# Mutating a minibinder against a Bacillales phosphohydrolase

Our target was a phosphohydrolase from Bacillales. The site spanned several strands and the helices beside them, with hydrophobic side chains lying among charged ones.

The target sequence: MKKWDGSAAVVIKEGRLLMVRAKGSSAWSIPSGGIEDNETAKAACCREVWEETGYRVKVESSLFVKKAVKENYDVTTYYFMCTYIGGTIRYHDPDGLIEEVDWKSKEQLHTIELLYPEDAEMLQELLSNEASLY

The starting design, a minibinder of 91 residues: MTKEELVRRLADDPEIREVMLEAFEFVASLHPADPDDEVFDKFEQFIEELAVARERKFAAEGLSPEESLAKLNRASMRFAVEIMRYLKSNQ

The two are predicted to dock like this:
Amino acid sequence: MKKWDGSAAVVIKEGRLLMVRAKGSSAWSIPSGGIEDNETAKAACCREVWEETGYRVKVESSLFVKKAVKENYDVTTYYFMCTYIGGTIRYHDPDGLIEEVDWKSKEQLHTIELLYPEDAEMLQELLSNEASLY
Amino acid sequence: MTKEELVRRLADDPEIREVMLEAFEFVASLHPADPDDEVFDKFEQFIEELAVARERKFAAEGLSPEESLAKLNRASMRFAVEIMRYLKSNQ
């Protein structure tokens, strides 16, 4: 069984979640991608956000680790809570895989197609937490 | 809300409840001054060890590998949400 390790970024700003949609797909996901050689999961998380969106983020905390088996791969994905710290939308994706970047409201999250539907409840709850004022 | 009350609300399944209590106690044991990378490595190792221990138990209950992973992922996601909510309410 081959191994694939990746990172995924939960970035919430002003009650909206940073999401991307790949070319040829109607489904949305949070920024994510594979961890490269000699790269930490945390560093990969920030790099994937930058490559896919042009935004820079700071990792605030680990959230959880998702495990799956796909096509002879043991897939491990590290999820992080991140804070937006700068940048403007532009694509640095060498493969040109991302077609659209958007900040989705909680209401929109209920209506869009998700690439990983099992993440929906967690993302909706995290958006609700961020929408609360202290 | 106490962490015991929180866990009771989240889990109909006693095994999921036990996993969440263990993870909650682990997170509560972390020192705020610990380096982020060190804390993450410890947490990752803890979660991996817990998943391995639970995999045998779920298989004995007749769950497929896919069902076991989905169950563990759902518990982990719910735990992450509630830990974030708990930490926020204590600031």

Every structure and every verdict on binding here was computed, and none was measured. Each step mutated the baseline, meaning the best design up to that point, and was compared with it.

## Asn73Trp

Let's begin on binder helix 4, where Asn73 became tryptophan. The asparagine had rested against target Lys66 and hydrogen-bonded to the backbone of target Lys67. The mutation was predicted to be harmful and was dropped. The model could no longer place the binder reliably, perhaps because a bulky indole could not reproduce that close polar contact.

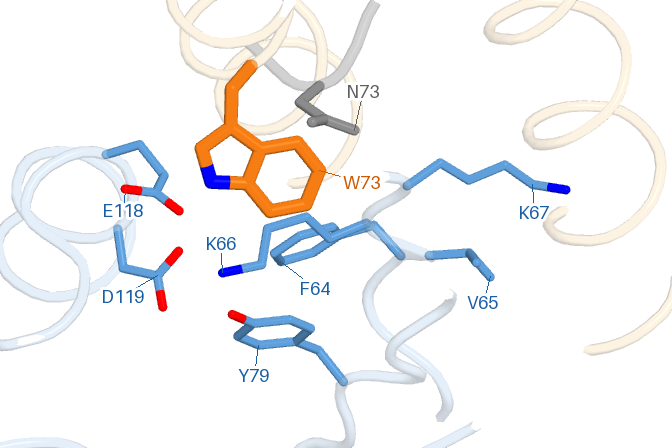
Asn73Trp, with the old side chain in gray, the new one in orange, and target residues including Lys66 and Lys67 in blue. Throughout, dashed lines are the polar contacts of just the one model drawn; only those that persist from model to model count as bonds in the text.

## Glu48Ser and Met77Phe

This step paired Glu48Ser on helix 3 with Met77Phe on helix 4. Glu48 had only grazed target Lys67, while Met77 lay against the target's Phe64, Glu118 and Met122. The pair came out behind in the prediction, and the baseline stood. No dependable complex emerged. A rigid ring may have fitted poorly where methionine could bend, though the serine could also have contributed.

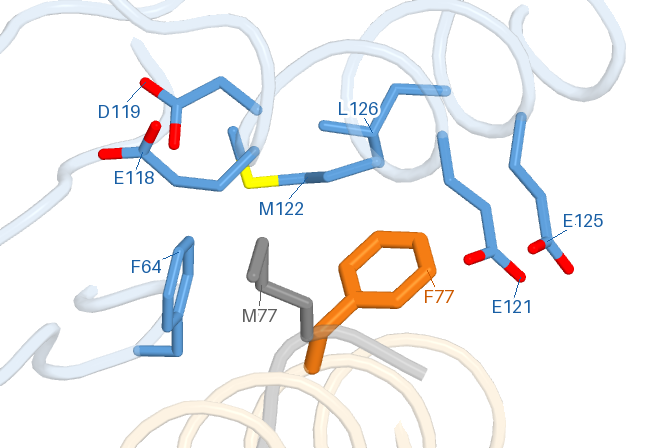
Met77Phe, shown with target residues including Phe64, Glu118 and Met122.

## Val81Phe

Further along helix 4, phenylalanine replaced Val81, which had nestled against the target's Met122, Glu125 and Leu126. Predicted binding was reduced, so valine stayed. With the binder's placement now uncertain, there were no new contacts to read, but the space against that target helix was plausibly too tight for a ring.

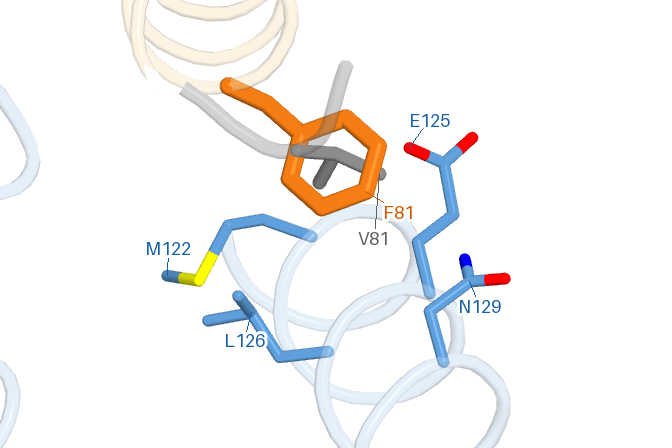
Val81Phe beside target Met122, Glu125, Leu126 and Asn129.

## Met77Val

Here binder Met77, the neighbor of target Phe64, Glu118 and Met122, was changed on its own to valine. This was expected to hurt and was not kept. The model gave no trustworthy arrangement of the two chains. Valine is short and branches near the backbone, so it may have lacked methionine's reach.

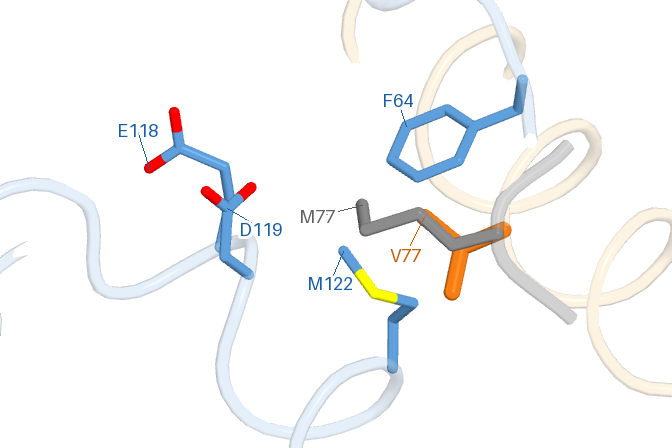
Met77Val with target Phe64, Glu118, Asp119 and Met122.

## Glu48Ile and Met77Tyr

Binder Glu48, at the fringe of target Lys67, became isoleucine, while binder Met77, against target Phe64, Glu118 and Met122, became tyrosine. By the model, this design was less likely to bind, and it was set aside. Its docking was unresolved, and neither mutation could be blamed alone, although an aromatic ring at 77 was again a reasonable suspect.

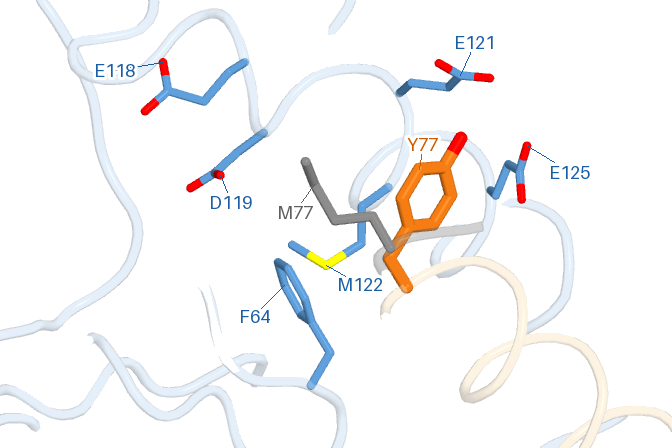
Met77Tyr among target residues including Phe64, Glu118 and Met122.

## Lys88Trp

Near the end of helix 4, Lys88 was exchanged for tryptophan. The lysine had formed a salt bridge with target Glu130 and a hydrogen bond to the backbone of target Asn129. The prediction put the mutant behind, and lysine remained. No convincing pose was found, but removing a positive charge beside a glutamate was a likely cost.

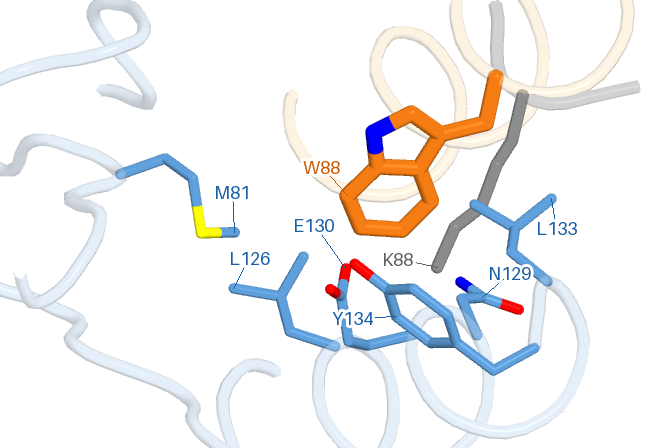
Lys88Trp near target residues including Asn129, Glu130 and Leu133.

## Ile47Gln

Now to helix 3, where Ile47, which had no consistent contact with the target, became glutamine. Predicted binding was greatly improved, and this became the baseline.

Gln47 hydrogen-bonded to the backbone of target Leu63 and leaned on target Phe64. Elsewhere, binder Arg78 gained a salt bridge to target Glu121. An amide can satisfy an exposed backbone group on a strand, which a hydrocarbon cannot do, and that directional bond probably helped fix the binder in place.

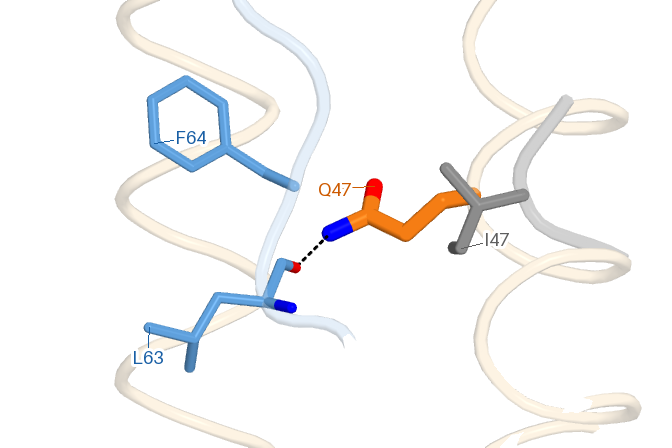
Ile47Gln with target Leu63 and Phe64, the old binder superimposed on the new pose.

## Phe43Asn

One turn earlier on helix 3, asparagine replaced Phe43, which had only brushed target Ser62. The mutation was predicted to be harmful and was discarded. Asn43 made no lasting contact, and binder Phe40 lost its packing against the target's Lys42, Val59 and Phe80. The ring at 43 may therefore have mattered by supporting its neighbor.

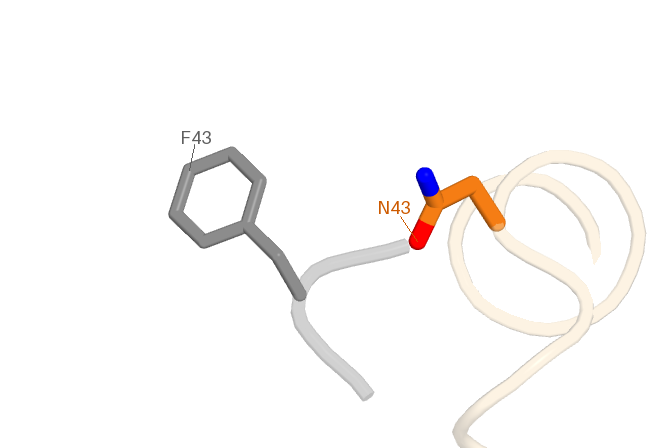
Phe43Asn, with the old binder overlaid on the new pose and no target residue near enough to draw.

## Leu69Gln

On helix 4, Leu69 had lain against target Lys67 and Ala68, and it was mutated to glutamine. Predicted binding was essentially unchanged, and the baseline kept leucine. Gln69 still touched Lys67 but no longer Ala68, which suggested that a flexible side chain of similar size could serve here even when polar.

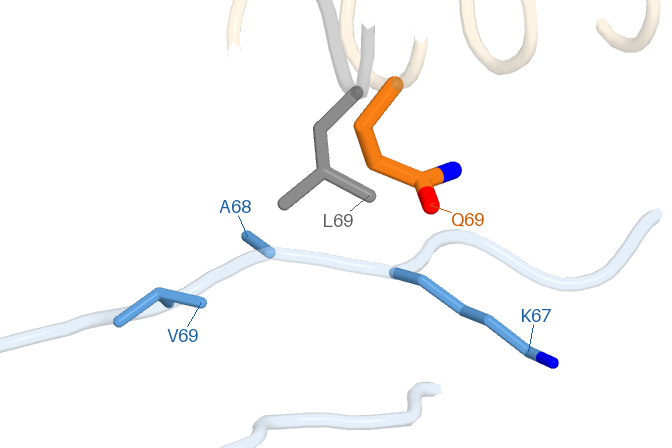
Leu69Gln beside target Lys67, Ala68 and Val69.

## Met77Gln

Glutamine next replaced binder Met77, which in this baseline touched target Phe64 and Met122. The change was predicted to be harmless but brought no clear gain, so methionine stayed.

Gln77 kept both contacts and added a hydrogen bond to target Asp119, while binder Arg78 lost a salt bridge to target Glu125. Glutamine resembles methionine in length and flexibility, so shape may explain why it was tolerated. Bear in mind that valine and the rings were tried on an earlier baseline.

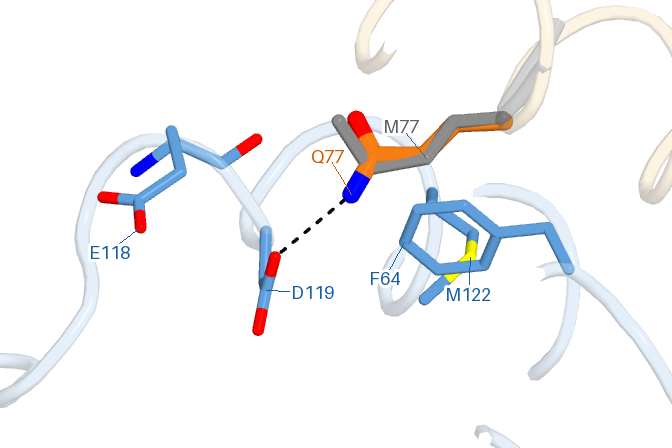
Met77Gln with target Phe64, Glu118, Asp119 and Met122.

## Ala51Asp

Ala51, on helix 3, had no regular partner on the target, and it became aspartate. The mutant came out ahead in the prediction and was carried forward. Asp51 formed a salt bridge with target Lys67. The likely benefit was a complementary charge added where there had been no contact to sacrifice.

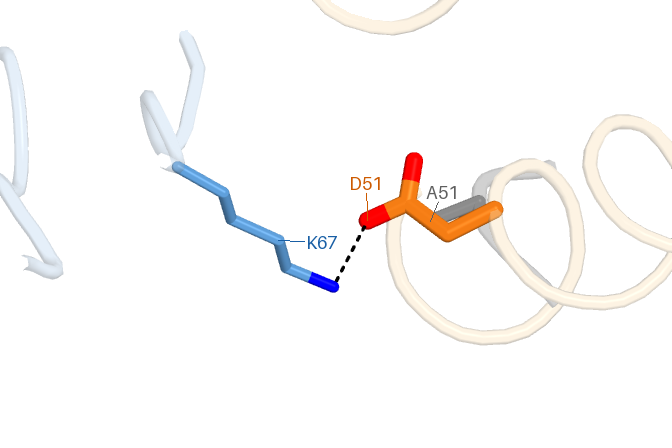
Ala51Asp and target Lys67.

## Val81His

Binder Val81, still seated against target Met122, Glu125 and Leu126, was changed to histidine. By the model, the result was far less likely to bind, and valine was retained.

His81 touched Glu125 and hydrogen-bonded to target Asn129, but left Met122 and Leu126. Binder Arg78 and Arg85 both lost their salt bridges to Glu125. As with phenylalanine, a ring seemed too large for this spot, and a new hydrogen bond apparently could not repay the disruption.

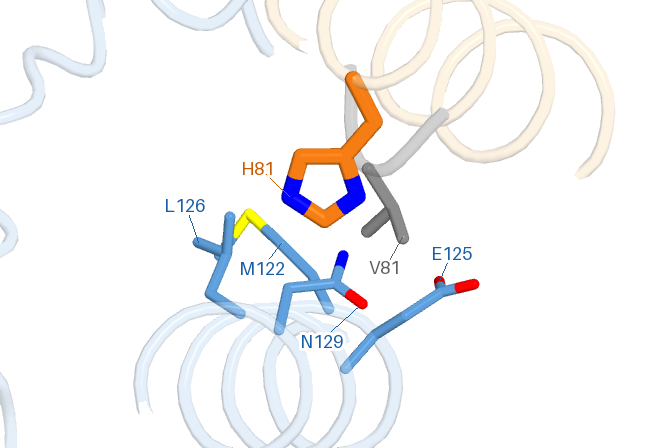
Val81His beside target Met122, Glu125, Leu126 and Asn129.

## Phe40Ile

On helix 3, isoleucine replaced Phe40, which by now lay against the target's Lys42, Val59 and Ser61. This was expected to help, and it joined the baseline.

Ile40 contacted target Lys42 and Phe80. Nearby, binder Pro35 reached target Val59 and binder Asp37 reached target Thr40, although binder Arg78 lost its bridge to target Glu125. A smaller hydrophobic side chain may have let the adjoining loop settle closer.

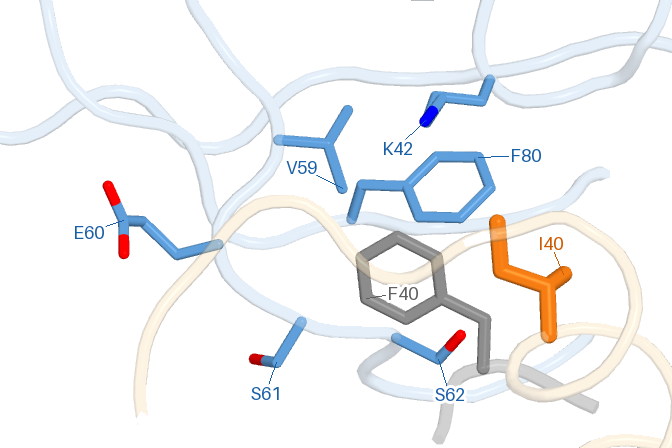
Phe40Ile among target residues including Lys42, Val59, Ser61 and Phe80.

## Leu69Tyr

Binder Leu69, resting on target Lys67 and Ala68, became tyrosine. Predicted binding was reduced, and the baseline held.

Tyr69 kept those partners and added target Val69, but the binder shifted. Its loop residues Asp34 and Pro35 lost their bonds to target Lys42, which paired with binder Asp37 instead. Unlike glutamine, the large ring may have found room only by moving the whole binder.

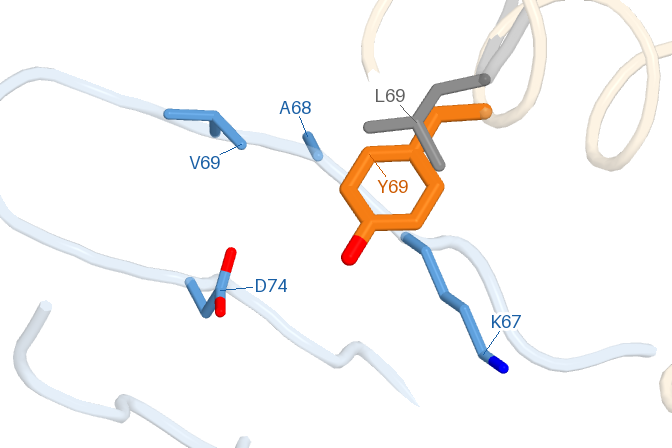
Leu69Tyr with target Lys67, Ala68, Val69 and Asp74.

## Asp34Glu and Met84Arg

This step combined Asp34Glu in the binder's loop with Met84Arg on helix 4. Asp34 had formed a salt bridge with target Lys42, and Met84 had touched target Leu63, Met81 and Leu126. The pair was predicted to be helpful, and both were kept.

Glu34 preserved the bridge and also lay against Lys42. Arg84 stayed on Met81 and Leu126 while forming salt bridges with target Glu60 and Glu130, and binder Arg78 regained target Glu125. Arginine's hydrocarbon stem and charged tip plausibly suited a greasy patch with an acidic rim, but neither mutation was tested alone.

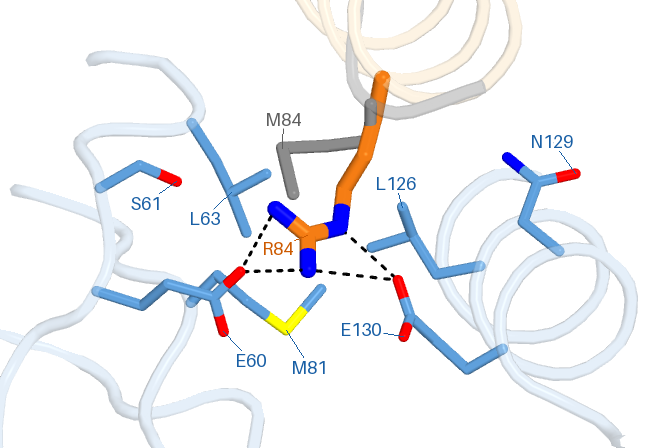
Met84Arg among target residues including Glu60, Met81, Leu126 and Glu130.

## Gln47Phe and Lys88Tyr

Binder Gln47 became phenylalanine and binder Lys88 became tyrosine. In this baseline, the glutamine lay against target Val65 and hydrogen-bonded to its backbone, while the lysine paired with target Glu130. The design came out far behind in the prediction and was dropped.

Phe47 touched target Leu63 and Phe64, and Tyr88 hydrogen-bonded to Glu130 and touched target Leu133. The new packing apparently could not replace a backbone hydrogen bond and a salt bridge, though each mutation's share of the loss was unknown.

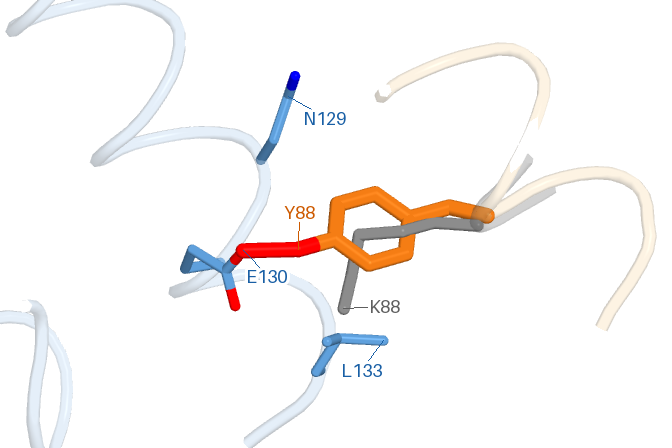
Lys88Tyr beside target Asn129, Glu130 and Leu133.

## Gln47Ile and Ser76Val

Binder Gln47, bonded to the backbone of target Val65, went back to isoleucine, while Ser76 on helix 4, against target Phe64, became valine. Predicted binding was sharply reduced, and neither mutation was kept.

Ile47 touched target Val65 and Lys67 without the hydrogen bond, Val76 stayed on Phe64, and binder Asp51 lost its salt bridge to Lys67. The earlier gain from Ile47Gln alone made the missing amide the likelier cause, though the valine could not be cleared.

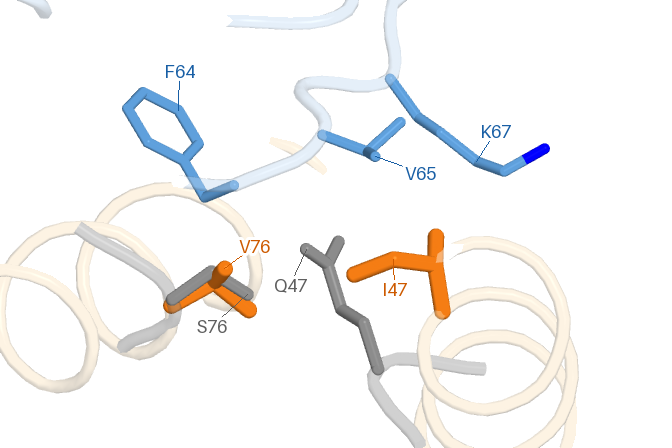
Gln47Ile and Ser76Val with target Phe64, Val65 and Lys67.

## Asp34Glu, Phe40Ile, Ile47Gln, Ala51Asp and Met84Arg together

The best design carried these five mutations. It came out far ahead of the start in the prediction, and its interface was modelled with confidence.

Its sequence: MTKEELVRRLADDPEIREVMLEAFEFVASLHPAEPDDEVIDKFEQFQEELDVARERKFAAEGLSPEESLAKLNRASMRFAVEIRRYLKSNQ

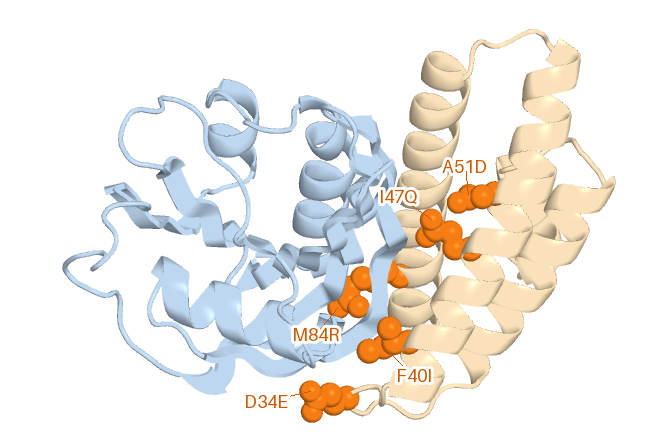
The whole final complex, with the target in pale blue, the binder in pale orange, and side chains that differ from the start as orange spheres.

So what did this target want from a binder? Above all, the predictions favored glutamine at binder position 47, hydrogen-bonding to the backbone of the target strand running through Leu63 and Val65. Around it they favored side chains of modest bulk: isoleucine at 40 against target Phe80, flexible methionine or glutamine at 77 against target Phe64 and Met122, and a small valine at 81 against target Met122 and Leu126. Leucine or glutamine served at 69, while Phe43 and Asn73 in the binder each outdid the one replacement tried.

The predictions also favored matching charges. Acidic residues at binder positions 34 and 51 met the target's Lys42 and Lys67, while basic residues at 78, 84, 85 and 88 met its glutamates.

They argued against aromatic rings at 69, 73, 81 and 88, and less certainly at 77, as well as against valine at 77 or a hydrophobic residue at 47. In these models, extra packing was a poor trade when it cost a backbone hydrogen bond.